Designing an antibody against a DUF3293 protein

A tryptophan, flanked by a glycine and an arginine, sat in a loop beside the helices that formed most of our site. It belonged to a DUF3293 domain-containing protein from an unclassified Thioalkalivibrio, and our binder was an antibody Fv. Every structure and binding outcome here was computed, not measured.

The target: MLLRIGQRDPRLEAAVQAQGVKQASLLTAWNPRSDPLPEPENRARQARLERELAQAGWRCWPTVHRDPAGRWADEPGCCVLGMGAAELDTWMVGFDQNAAVVIEPPGTPRLVWHPALRSAG

The starting antibody: VH: EVQLVESGGGLVQPKGSLKLSCAASGFTFSGGFMNWVRQAPGKGLEWVARILVLPDTSVTYYADSVKDRFTISRDDSQSMLYLQMNNLKTEDTAMYYCVRLGLEYWGQGTSVTVSS VL: DIQMTQSPASLSASVGETVTITCRASGNINKNLAWFQQKQGKSPQLLVYNANKLQDGVPSRFSGSGSGTQYSLKINSLQPEDFGSYYCQHSSLKSMTFGGGTKLEIK

Co-folded model of the target and the binder:
């Protein structure tokens, strides 16, 4: 499913609600700390993220994340059902991601920053 | 190279106590679940406990068979996982494995025998 | 809690045969299911995750399938190194459950 970051997606909101959960999160393992990596390394990181999410008990849907402003290329990702901001810190730390997105239908998606970027204040 | 090395197993009497350790290296230890899984001689695999550390708390889960007797803990500064086992029973006799989140990496195990 | 019923408990087969091991969950697990191989005296090794995703380094003669409550591991053209024990495994947020295991023996 192709998702435009920062924008509502009625199909995703309906799908999340149909699962009986109040929230979901968008995660990627692509380009840790926004530093570009070769595609094979990024694919291996994404496969590891998907496996570890499943082994921790999360249900995920594969997604593609698009920057509507065109500032960066499309990235593979996951929509993690039921995951909210409280759980995201672990995954951002574990995969060196600066930010992730929480979806709480209905509404505009919310950006969540890596703990180190928040607690630097 | 990911490595998980368990220690602290041995022979112990019923109602006794034992503390297992697992030294981890080769990955970012903070930010993920760690698990203990056991296997009685000639039997199948049984999950024991898992632990995750969040910024303000730790989250632990236990199998019903060990709840209130076992305590899982970790020290992320030393990359160590622990299992404190109290009030041991003969049915706790098993090989105990330290297992990383993702279940791709298992230690070699440490043997615990509870016998009168 | 989800219970996993794995069958058969033991299976005899010859090199070159194709075998199937099944795992039934007590409720819908949405493909959150893994398969492990354990050889005598060794730690378990991950074969398949998310029901049908093959772990890196695992031969393509292994495949997983299933959805809902019914899942299978298929091993095509058995090799001598494939004999051992097999376990299915499901994770929830609070716990982890293994099937009872299948001992695969040479006929």
């Amino acid at each position: 499913m192709l998702l435009r970051i920062g924008q509502r997606d009625p199909r995703l909101e309906a799908a999340v609600q149909a699962q009986g959960v109040k929230q979901a999160s968008l995660l990627t393992a692509w380009n840790p700390r926004s530093d570009p990596l070769p595609e094979p390394e990024n694919r291996a990181r994404q496969a590891r993220l998907e496996r570890e999410l499943a082994q921790a008990g999360w249900r995920c849907w594969p997604t593609v994340h698009r920057d509507p402003a065109g500032r960066w290329a499309d990235e593979p990702g996951c929509c993690v059902l039921g995951m909210g901001a409280a759980e995201l810190d672990t995954w951002m730390v574990g995969f060196d991601q600066n930010a992730a997105v929480v979806i709480e239908p209905p509404g505009t998606p919310r950006l969540v920053w890596h703990p180190a970027l928040r607690s630097a204040g | 190279e990911v490595q998980l090395v368990e220690s602290g197993g041995g022979l112990v009497q019923p109602k006794g106590s034992l503390k297992l350790s697992c030294a981890a290296s080769g990955f970012t230890f903070s930010g993920g679940f760690m698990n203990w899984v056991r296997q009685a001689p000639g039997k199948g695999l049984e999950w024991v406990a898992r632990i995750l550390v969040l910024p303000d708390t730790s989250v632990t889960y236990y199998a019903d068979s060990v709840k209130d007797r076992f305590t899982i803990s970790r020290d992320d500064s030393q990359s160590m996982l622990y299992l404190q086992m109290n009030n041991l029973k003969t049915e706790d006799t098993a090989m105990y494995y330290c297992v990383r989140l993702g279940l791709e990496y298992w230690g070699q195990g440490t043997s615990v025998t509870v016998s009168s | 809690d989800i219970q996993m019923t794995q069958s058969p408990a033991s299976l005899s087969a010859s090199v070159g045969e194709t075998v199937t091991i099944t795992c039934r969950a007590s409720g819908n697990i949405n493909k959150n299911l893994a398969w492990f191989q354990q050889k005598q005296g060794k730690s378990p090794q991950l074969l398949v995750y998310n029901a049908n995703k093959l772990q890196d380094g695992v031969p393509s003669r292994f495949s997983g399938s299933g959805s809902g409550t019914q899942y299978s591991l298929k091993i095509n053209s058995l090799q001598p190194e494939d004999f051992g024990s097999y376990y299915c495994q499901h994770s929830s947020l609070k716990s982890m459950t293994f099937g009872g295991g299948t001992k695969l023996e040479i006929k």

Heavy-chain residues carry the prefix H:, light-chain residues L:, and target residues none. Numbering runs sequentially along each chain, without a standard antibody scheme.

We began with H:Leu52 to Tyr, H:Gly102 to Ala, H:Leu103 to Phe and L:Ser92 to Gly. The leucines, in CDR-H2 and CDR-H3, rested on Thr90 and Gln55 respectively. The glycine grazed Arg51, Glu52 and Gln55, and the serine, in CDR-L3, grazed Ala56 and Gly57. With these mutations, what we saw was far looser predicted binding. No reliable pose emerged. Three side chains had grown, so crowding was plausible, but we could not single one out.

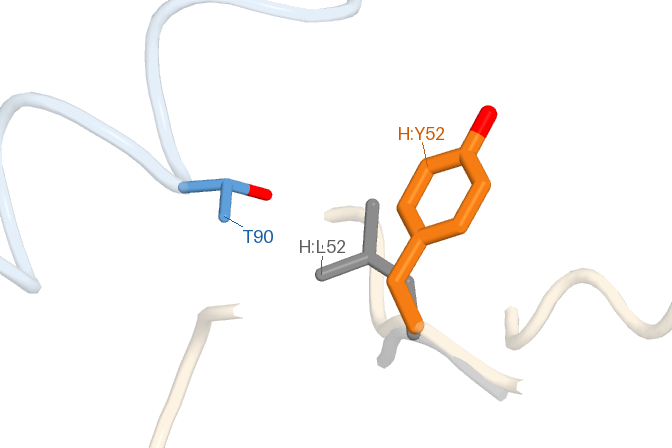
H:Leu52 to Tyr near Thr90, overlaid on the earlier pose, with the old side chain gray, the new one orange and target residues blue. The close-ups each come from a single predicted structure, whose polar contacts are dashed; the description keeps to bonds found in a majority of the models.

Back on the starting design, we combined H:Leu52 to Tyr with L:Asn32 to Ile and L:Tyr49 to Gly. Besides the leucine on Thr90, this replaced a CDR-L1 asparagine hydrogen-bonded to the Ala54 backbone and a framework tyrosine lying against Arg51. The outcome was a large predicted loss of binding, with no trustworthy pose. Isoleucine cannot make that hydrogen bond, and glycine has no ring to set against an arginine, so several losses may have added up.

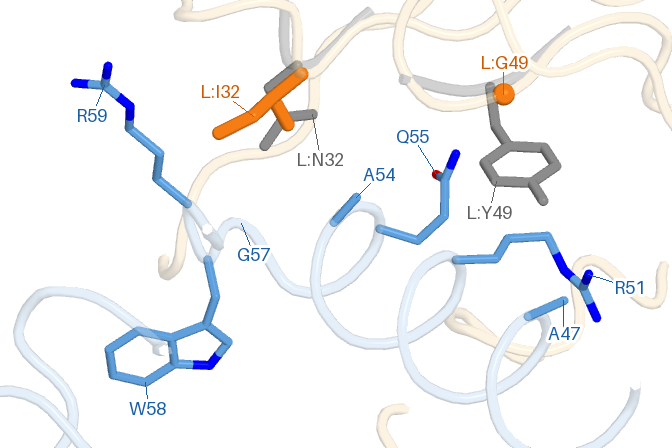
L:Asn32 to Ile and L:Tyr49 to Gly, overlaid on the earlier pose, with Arg51, Ala54 and nearby target residues.

Next came L:Leu93 to Pro alone, where the CDR-L3 leucine leaned on Gly57 and our tryptophan, Trp58. Honestly, this mutant looked like a big step backward in the prediction. It could not be placed with confidence. Proline restricts the backbone, which perhaps did not suit the loop with the neighbors it had then.

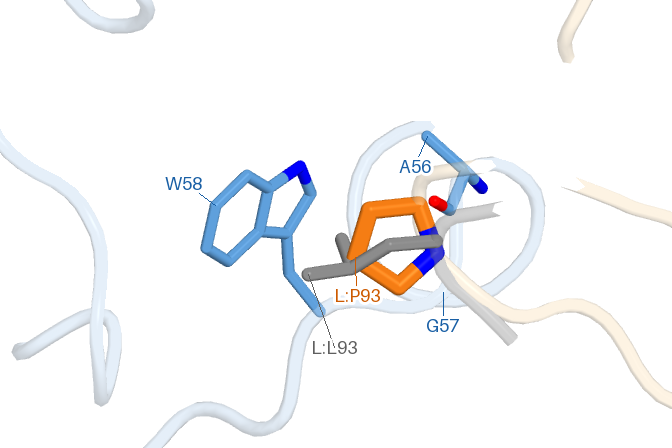
L:Leu93 to Pro, with Ala56, Gly57 and Trp58.

We then paired L:Leu93 to Ile, at the same spot, with H:Pro55 to Arg, replacing a CDR-H2 proline that touched Asp89. Relative to the running best, this variant was predicted to bind about the same. Isoleucine kept both of leucine's contacts, as a similar hydrophobic residue might. The arginine lay against Ala86 with no salt bridge to Asp89, and H:Leu54 picked up Glu87. We kept the starting design.

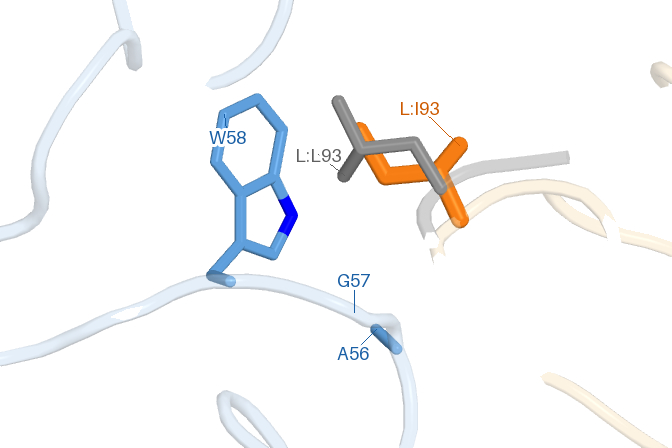
L:Leu93 to Ile, with Ala56, Gly57 and Trp58.

H:Gly32 to Ala added one methyl group to CDR-H1, where the glycine just brushed Thr90. When we introduced it, we saw much looser predicted binding and no dependable pose. So faint a contact did not explain this. The position may have needed glycine's small size or its unusual backbone freedom.

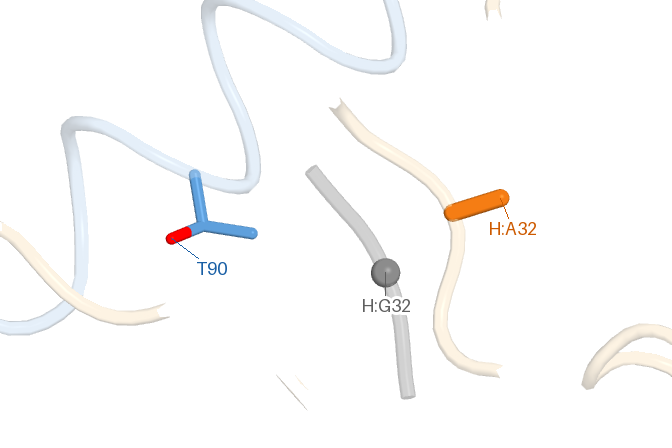
H:Gly32 to Ala, with Thr90.

Another variant combined L:Asn30 to Val, L:Asn32 to Leu and L:Leu93 to Phe. The old residues met Arg59, the Ala54 backbone, and Gly57 and Trp58, respectively. The outcome was no real change in predicted binding. Valine stayed on Arg59, and leucine traded the hydrogen bond for contact with Ala54, Gly57 and Trp58. Phenylalanine lay on Trp58 while its backbone bonded to that of Ala56. Gains and losses may have canceled, and we kept none of these mutations.

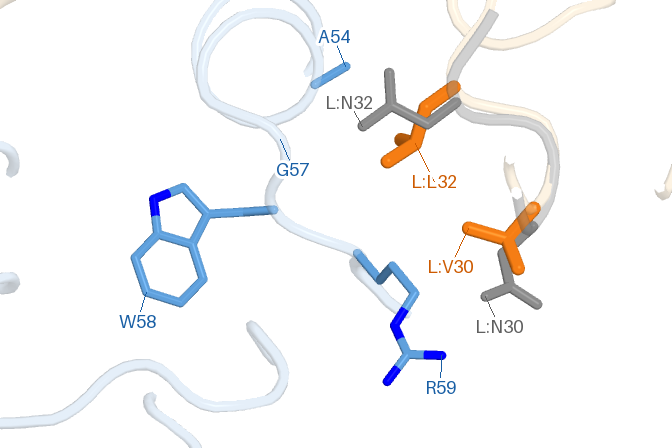
L:Asn32 to Leu and L:Asn30 to Val, with Ala54, Gly57, Trp58 and Arg59.

Then came H:Gly31 to Pro with L:Ser92 to Pro. The CDR-H1 glycine had skimmed Thr90 and Val93, and the serine Ala56 and Gly57. Frankly, the modelled mutant looked like a major step backward, and it had no convincing pose. Either proline could have forced its loop out of shape.

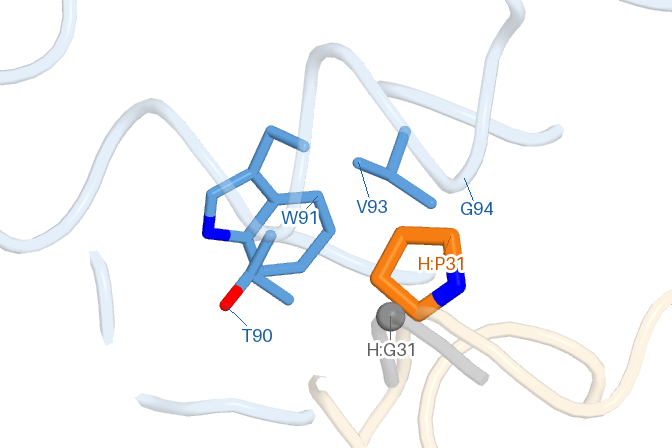
H:Gly31 to Pro, overlaid on the earlier pose, with Thr90, Trp91, Val93 and Gly94.

L:Asn30 to Tyr changed only the CDR-L1 residue resting on Arg59. Relative to the running best, it was predicted to bind better. The partner was still Arg59, but an aromatic ring offers a broad face to arginine's flat, charged end, which probably suited it better than a small amide. This became the running best.

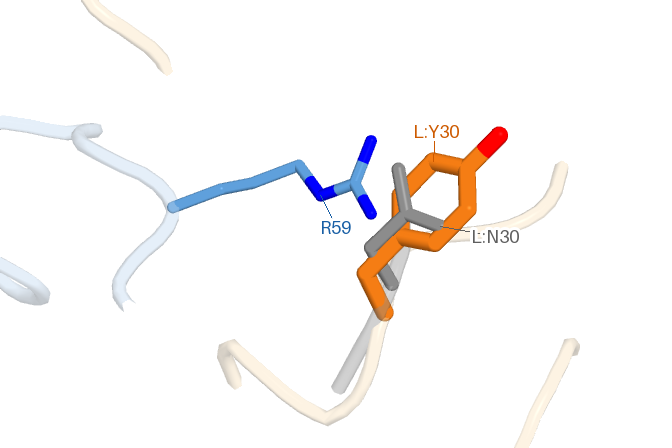
L:Asn30 to Tyr, with Arg59.

To that we added H:Leu52 to Asn and H:Glu104 to Asp. The leucine sat on Thr90, while the CDR-H3 glutamate formed a salt bridge with Arg51 but lay close to the similarly charged Glu52. What we saw was tighter predicted binding. Aspartate kept the bridge without that close approach, and asparagine made no lasting contact. The shorter acid may have eased repulsion, though the pair was never separated. We carried both forward.

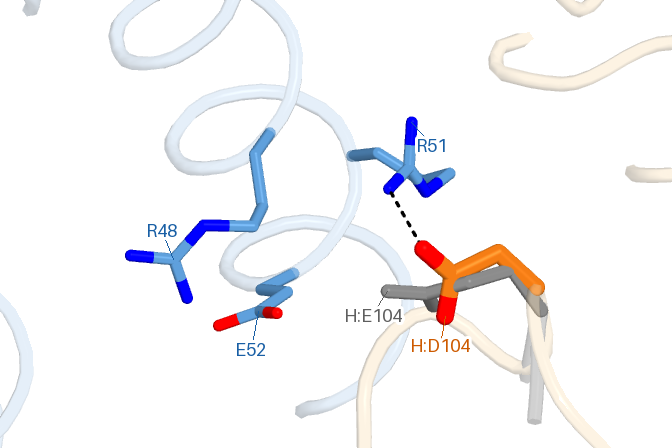
H:Glu104 to Asp, with Arg48, Arg51 and Glu52.

L:Ser92 to Thr enlarged the residue skimming Ala56 and Gly57. The outcome was essentially unchanged predicted binding. Threonine touched them just as lightly, so its methyl apparently added little, although H:Val53 gained a backbone hydrogen bond to Thr90. Serine stayed.

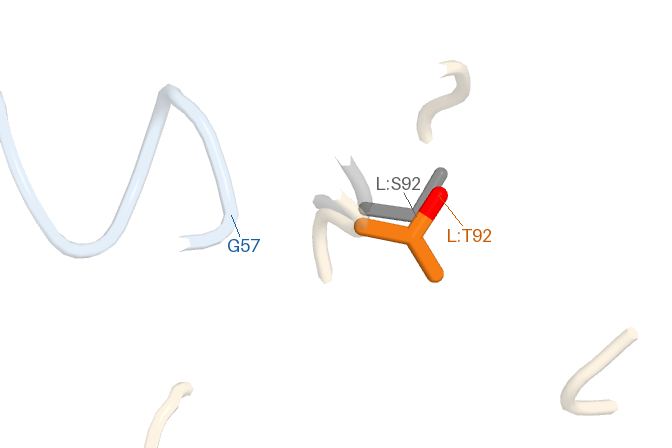
L:Ser92 to Thr, with Gly57.

We next combined H:Phe33 to Ala, L:Tyr30 to Phe and L:Asn32 to Thr, whose original residues now lay against Ala56, Arg59 and Ala54, respectively. Honestly, the prediction made this mutant look like a long step backward. No credible pose was found. Losing the CDR-H1 ring could have left a hollow over Ala56, but the light-chain mutations might also have contributed.

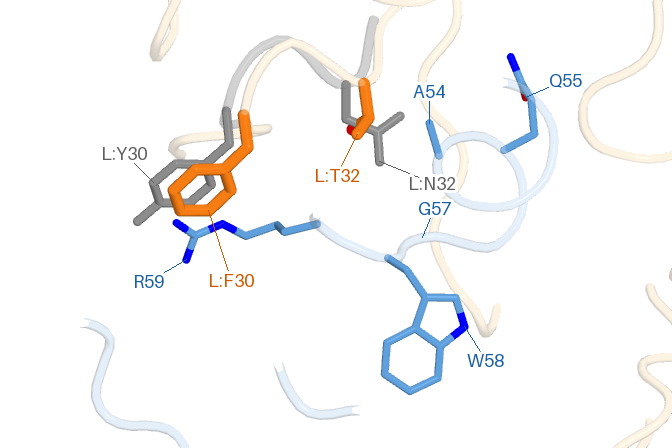
L:Asn32 to Thr and L:Tyr30 to Phe, overlaid on the earlier pose, with Ala54, Arg59 and nearby target residues.

H:Leu103 to Phe returned by itself, replacing the leucine on Gln55. Compared with the running best, it was expected to bind about equally, and we left it behind. The ring met the same glutamine, so extra bulk seemed to buy nothing. This also suggested that it had not sunk our first variant on its own.

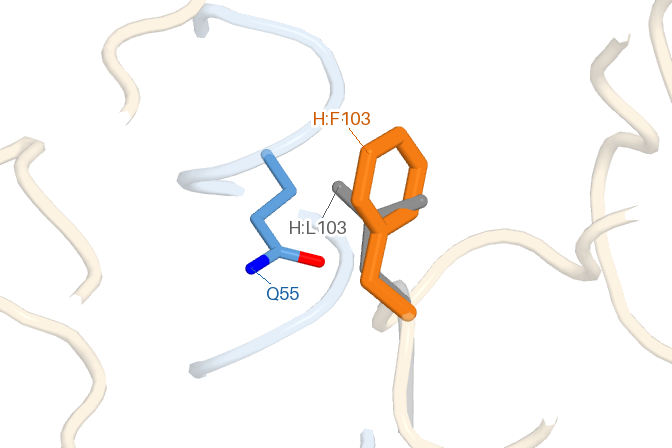
H:Leu103 to Phe, with Gln55.

H:Phe33 to Glu and L:Tyr30 to Arg put charges in place of the rings on Ala56 and Arg59. With both introduced, we saw looser predicted binding, and the antibody took a different pose. The glutamate formed a salt bridge with Arg59 and a backbone hydrogen bond with Gln19. The arginine bridged to Glu52 and touched Ala56 and Trp91. The new charge pairs apparently did not repay the lost aromatic packing, so both rings stayed.

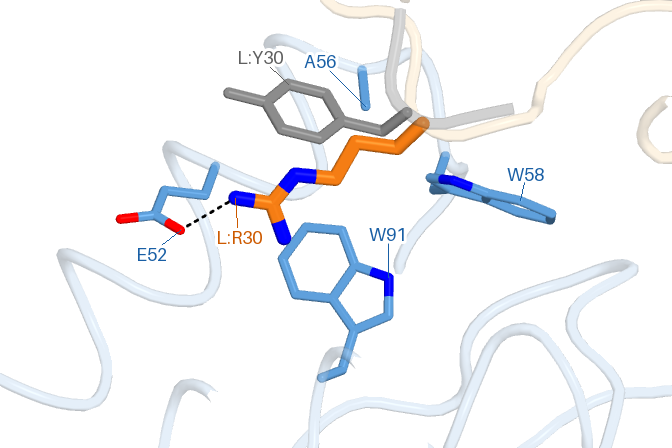
L:Tyr30 to Arg, with the old binder overlaid on the new pose, beside Glu52, Ala56, Trp58 and Trp91.

Then we combined H:Leu103 to Gly, L:Asn32 to Gln, L:Leu93 to Pro and L:Met96 to His. The first three old residues touched Gln55, Ala54, and Gly57 and Trp58, respectively, while the CDR-L3 methionine had no persistent partner. The outcome was a gain in predicted binding, and all four went forward. The longer glutamine hydrogen-bonded to the Trp58 backbone and met Arg59, histidine reached Ala56, proline kept leucine's contacts, and glycine made no stable ones. Elsewhere H:Asn52 gained hydrogen bonds to Glu87 and Thr90, while H:Gly102 lost its backbone bond to Arg51 and L:Ser91 its packing on Gln55. Remember that this proline had fared badly alone. Its changed surroundings may have accommodated it, but no single mutation could take the credit.

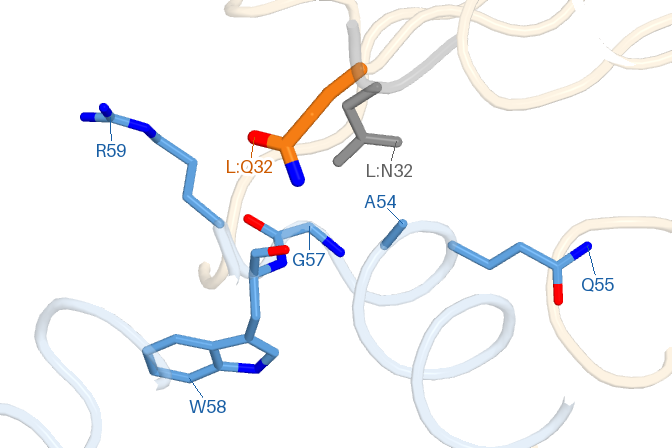
L:Asn32 to Gln, with Ala54, Gln55, Gly57, Trp58 and Arg59.

On that design we made H:Leu54 to Arg, H:Pro55 to Gly and L:Gln55 to Glu. The CDR-H2 leucine grazed Val93, the proline now pressed on Asp89, Thr90 and Pro115, and the CDR-L2 glutamine hydrogen-bonded to Arg51. Honestly, this mutant looked like an improvement in predicted binding, and we kept it. Glutamate made a salt bridge with Arg51, while the new arginine and glycine touched the target only lightly. H:Asp56 gained a bridge to Arg118, despite coming near the negative Asp89. The two bridges were a plausible source of the gain, though none of the mutations was tested alone.

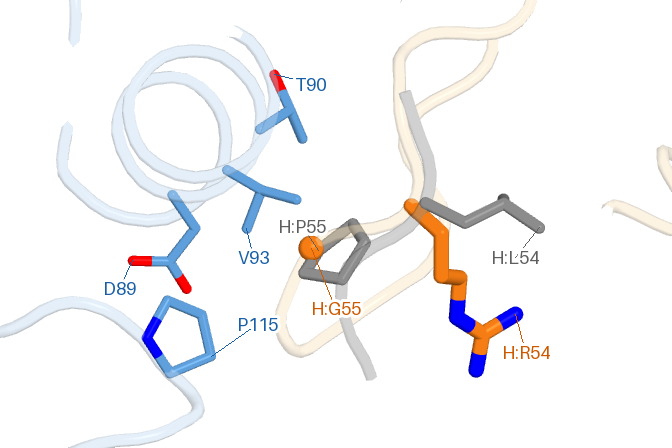
H:Pro55 to Gly and H:Leu54 to Arg, with Asp89, Thr90, Val93 and Pro115.

That variant was the overall best, with a confidently modelled interface and far better predicted binding than the start.

Its sequence: VH: EVQLVESGGGLVQPKGSLKLSCAASGFTFSGGFMNWVRQAPGKGLEWVARINVRGDTSVTYYADSVKDRFTISRDDSQSMLYLQMNNLKTEDTAMYYCVRLGGDYWGQGTSVTVSS VL: DIQMTQSPASLSASVGETVTITCRASGNIYKQLAWFQQKQGKSPQLLVYNANKLEDGVPSRFSGSGSGTQYSLKINSLQPEDFGSYYCQHSSPKSHTFGGGTKLEIK

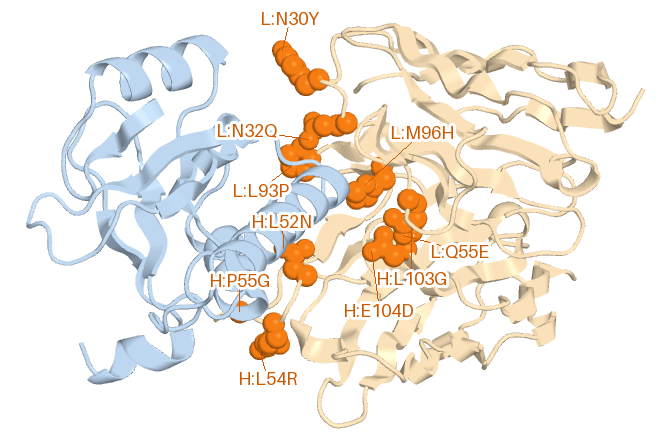
The final complex, with the target pale blue, the binder pale orange and side chains that differ from the start as orange spheres.

So what did this target want? The predictions favored surrounding Arg51 with acids, H:Asp104 and L:Glu55, and the ring of L:Tyr49. They favored aromatic side chains elsewhere too: L:Tyr30 on Arg59, the only gain traced to one mutation, and H:Phe33 across Glu52, Gln55, Ala56 and Trp91. In the best model, hydrogen-bonding side chains at L:Ser91, H:Arg50 and L:Gln32 held the backbone from Gln55 to Trp58, with L:His96 against Ala56 and a nonpolar L:Pro93 against Trp58. On the other helix, polar H:Asn52 and H:Tyr61 bonded to Glu87 and valines covered Thr90, while the acidic H:Asp56 reached Arg118 nearby.

The predictions argued against even an alanine at H:Gly32, and against adding L:Pro93 by itself. More tentatively, since these mutations came in groups, they disfavored removing the aromatic rings, putting tyrosine at H:52, placing proline at H:31 or L:92, and holding a long acid near Glu52.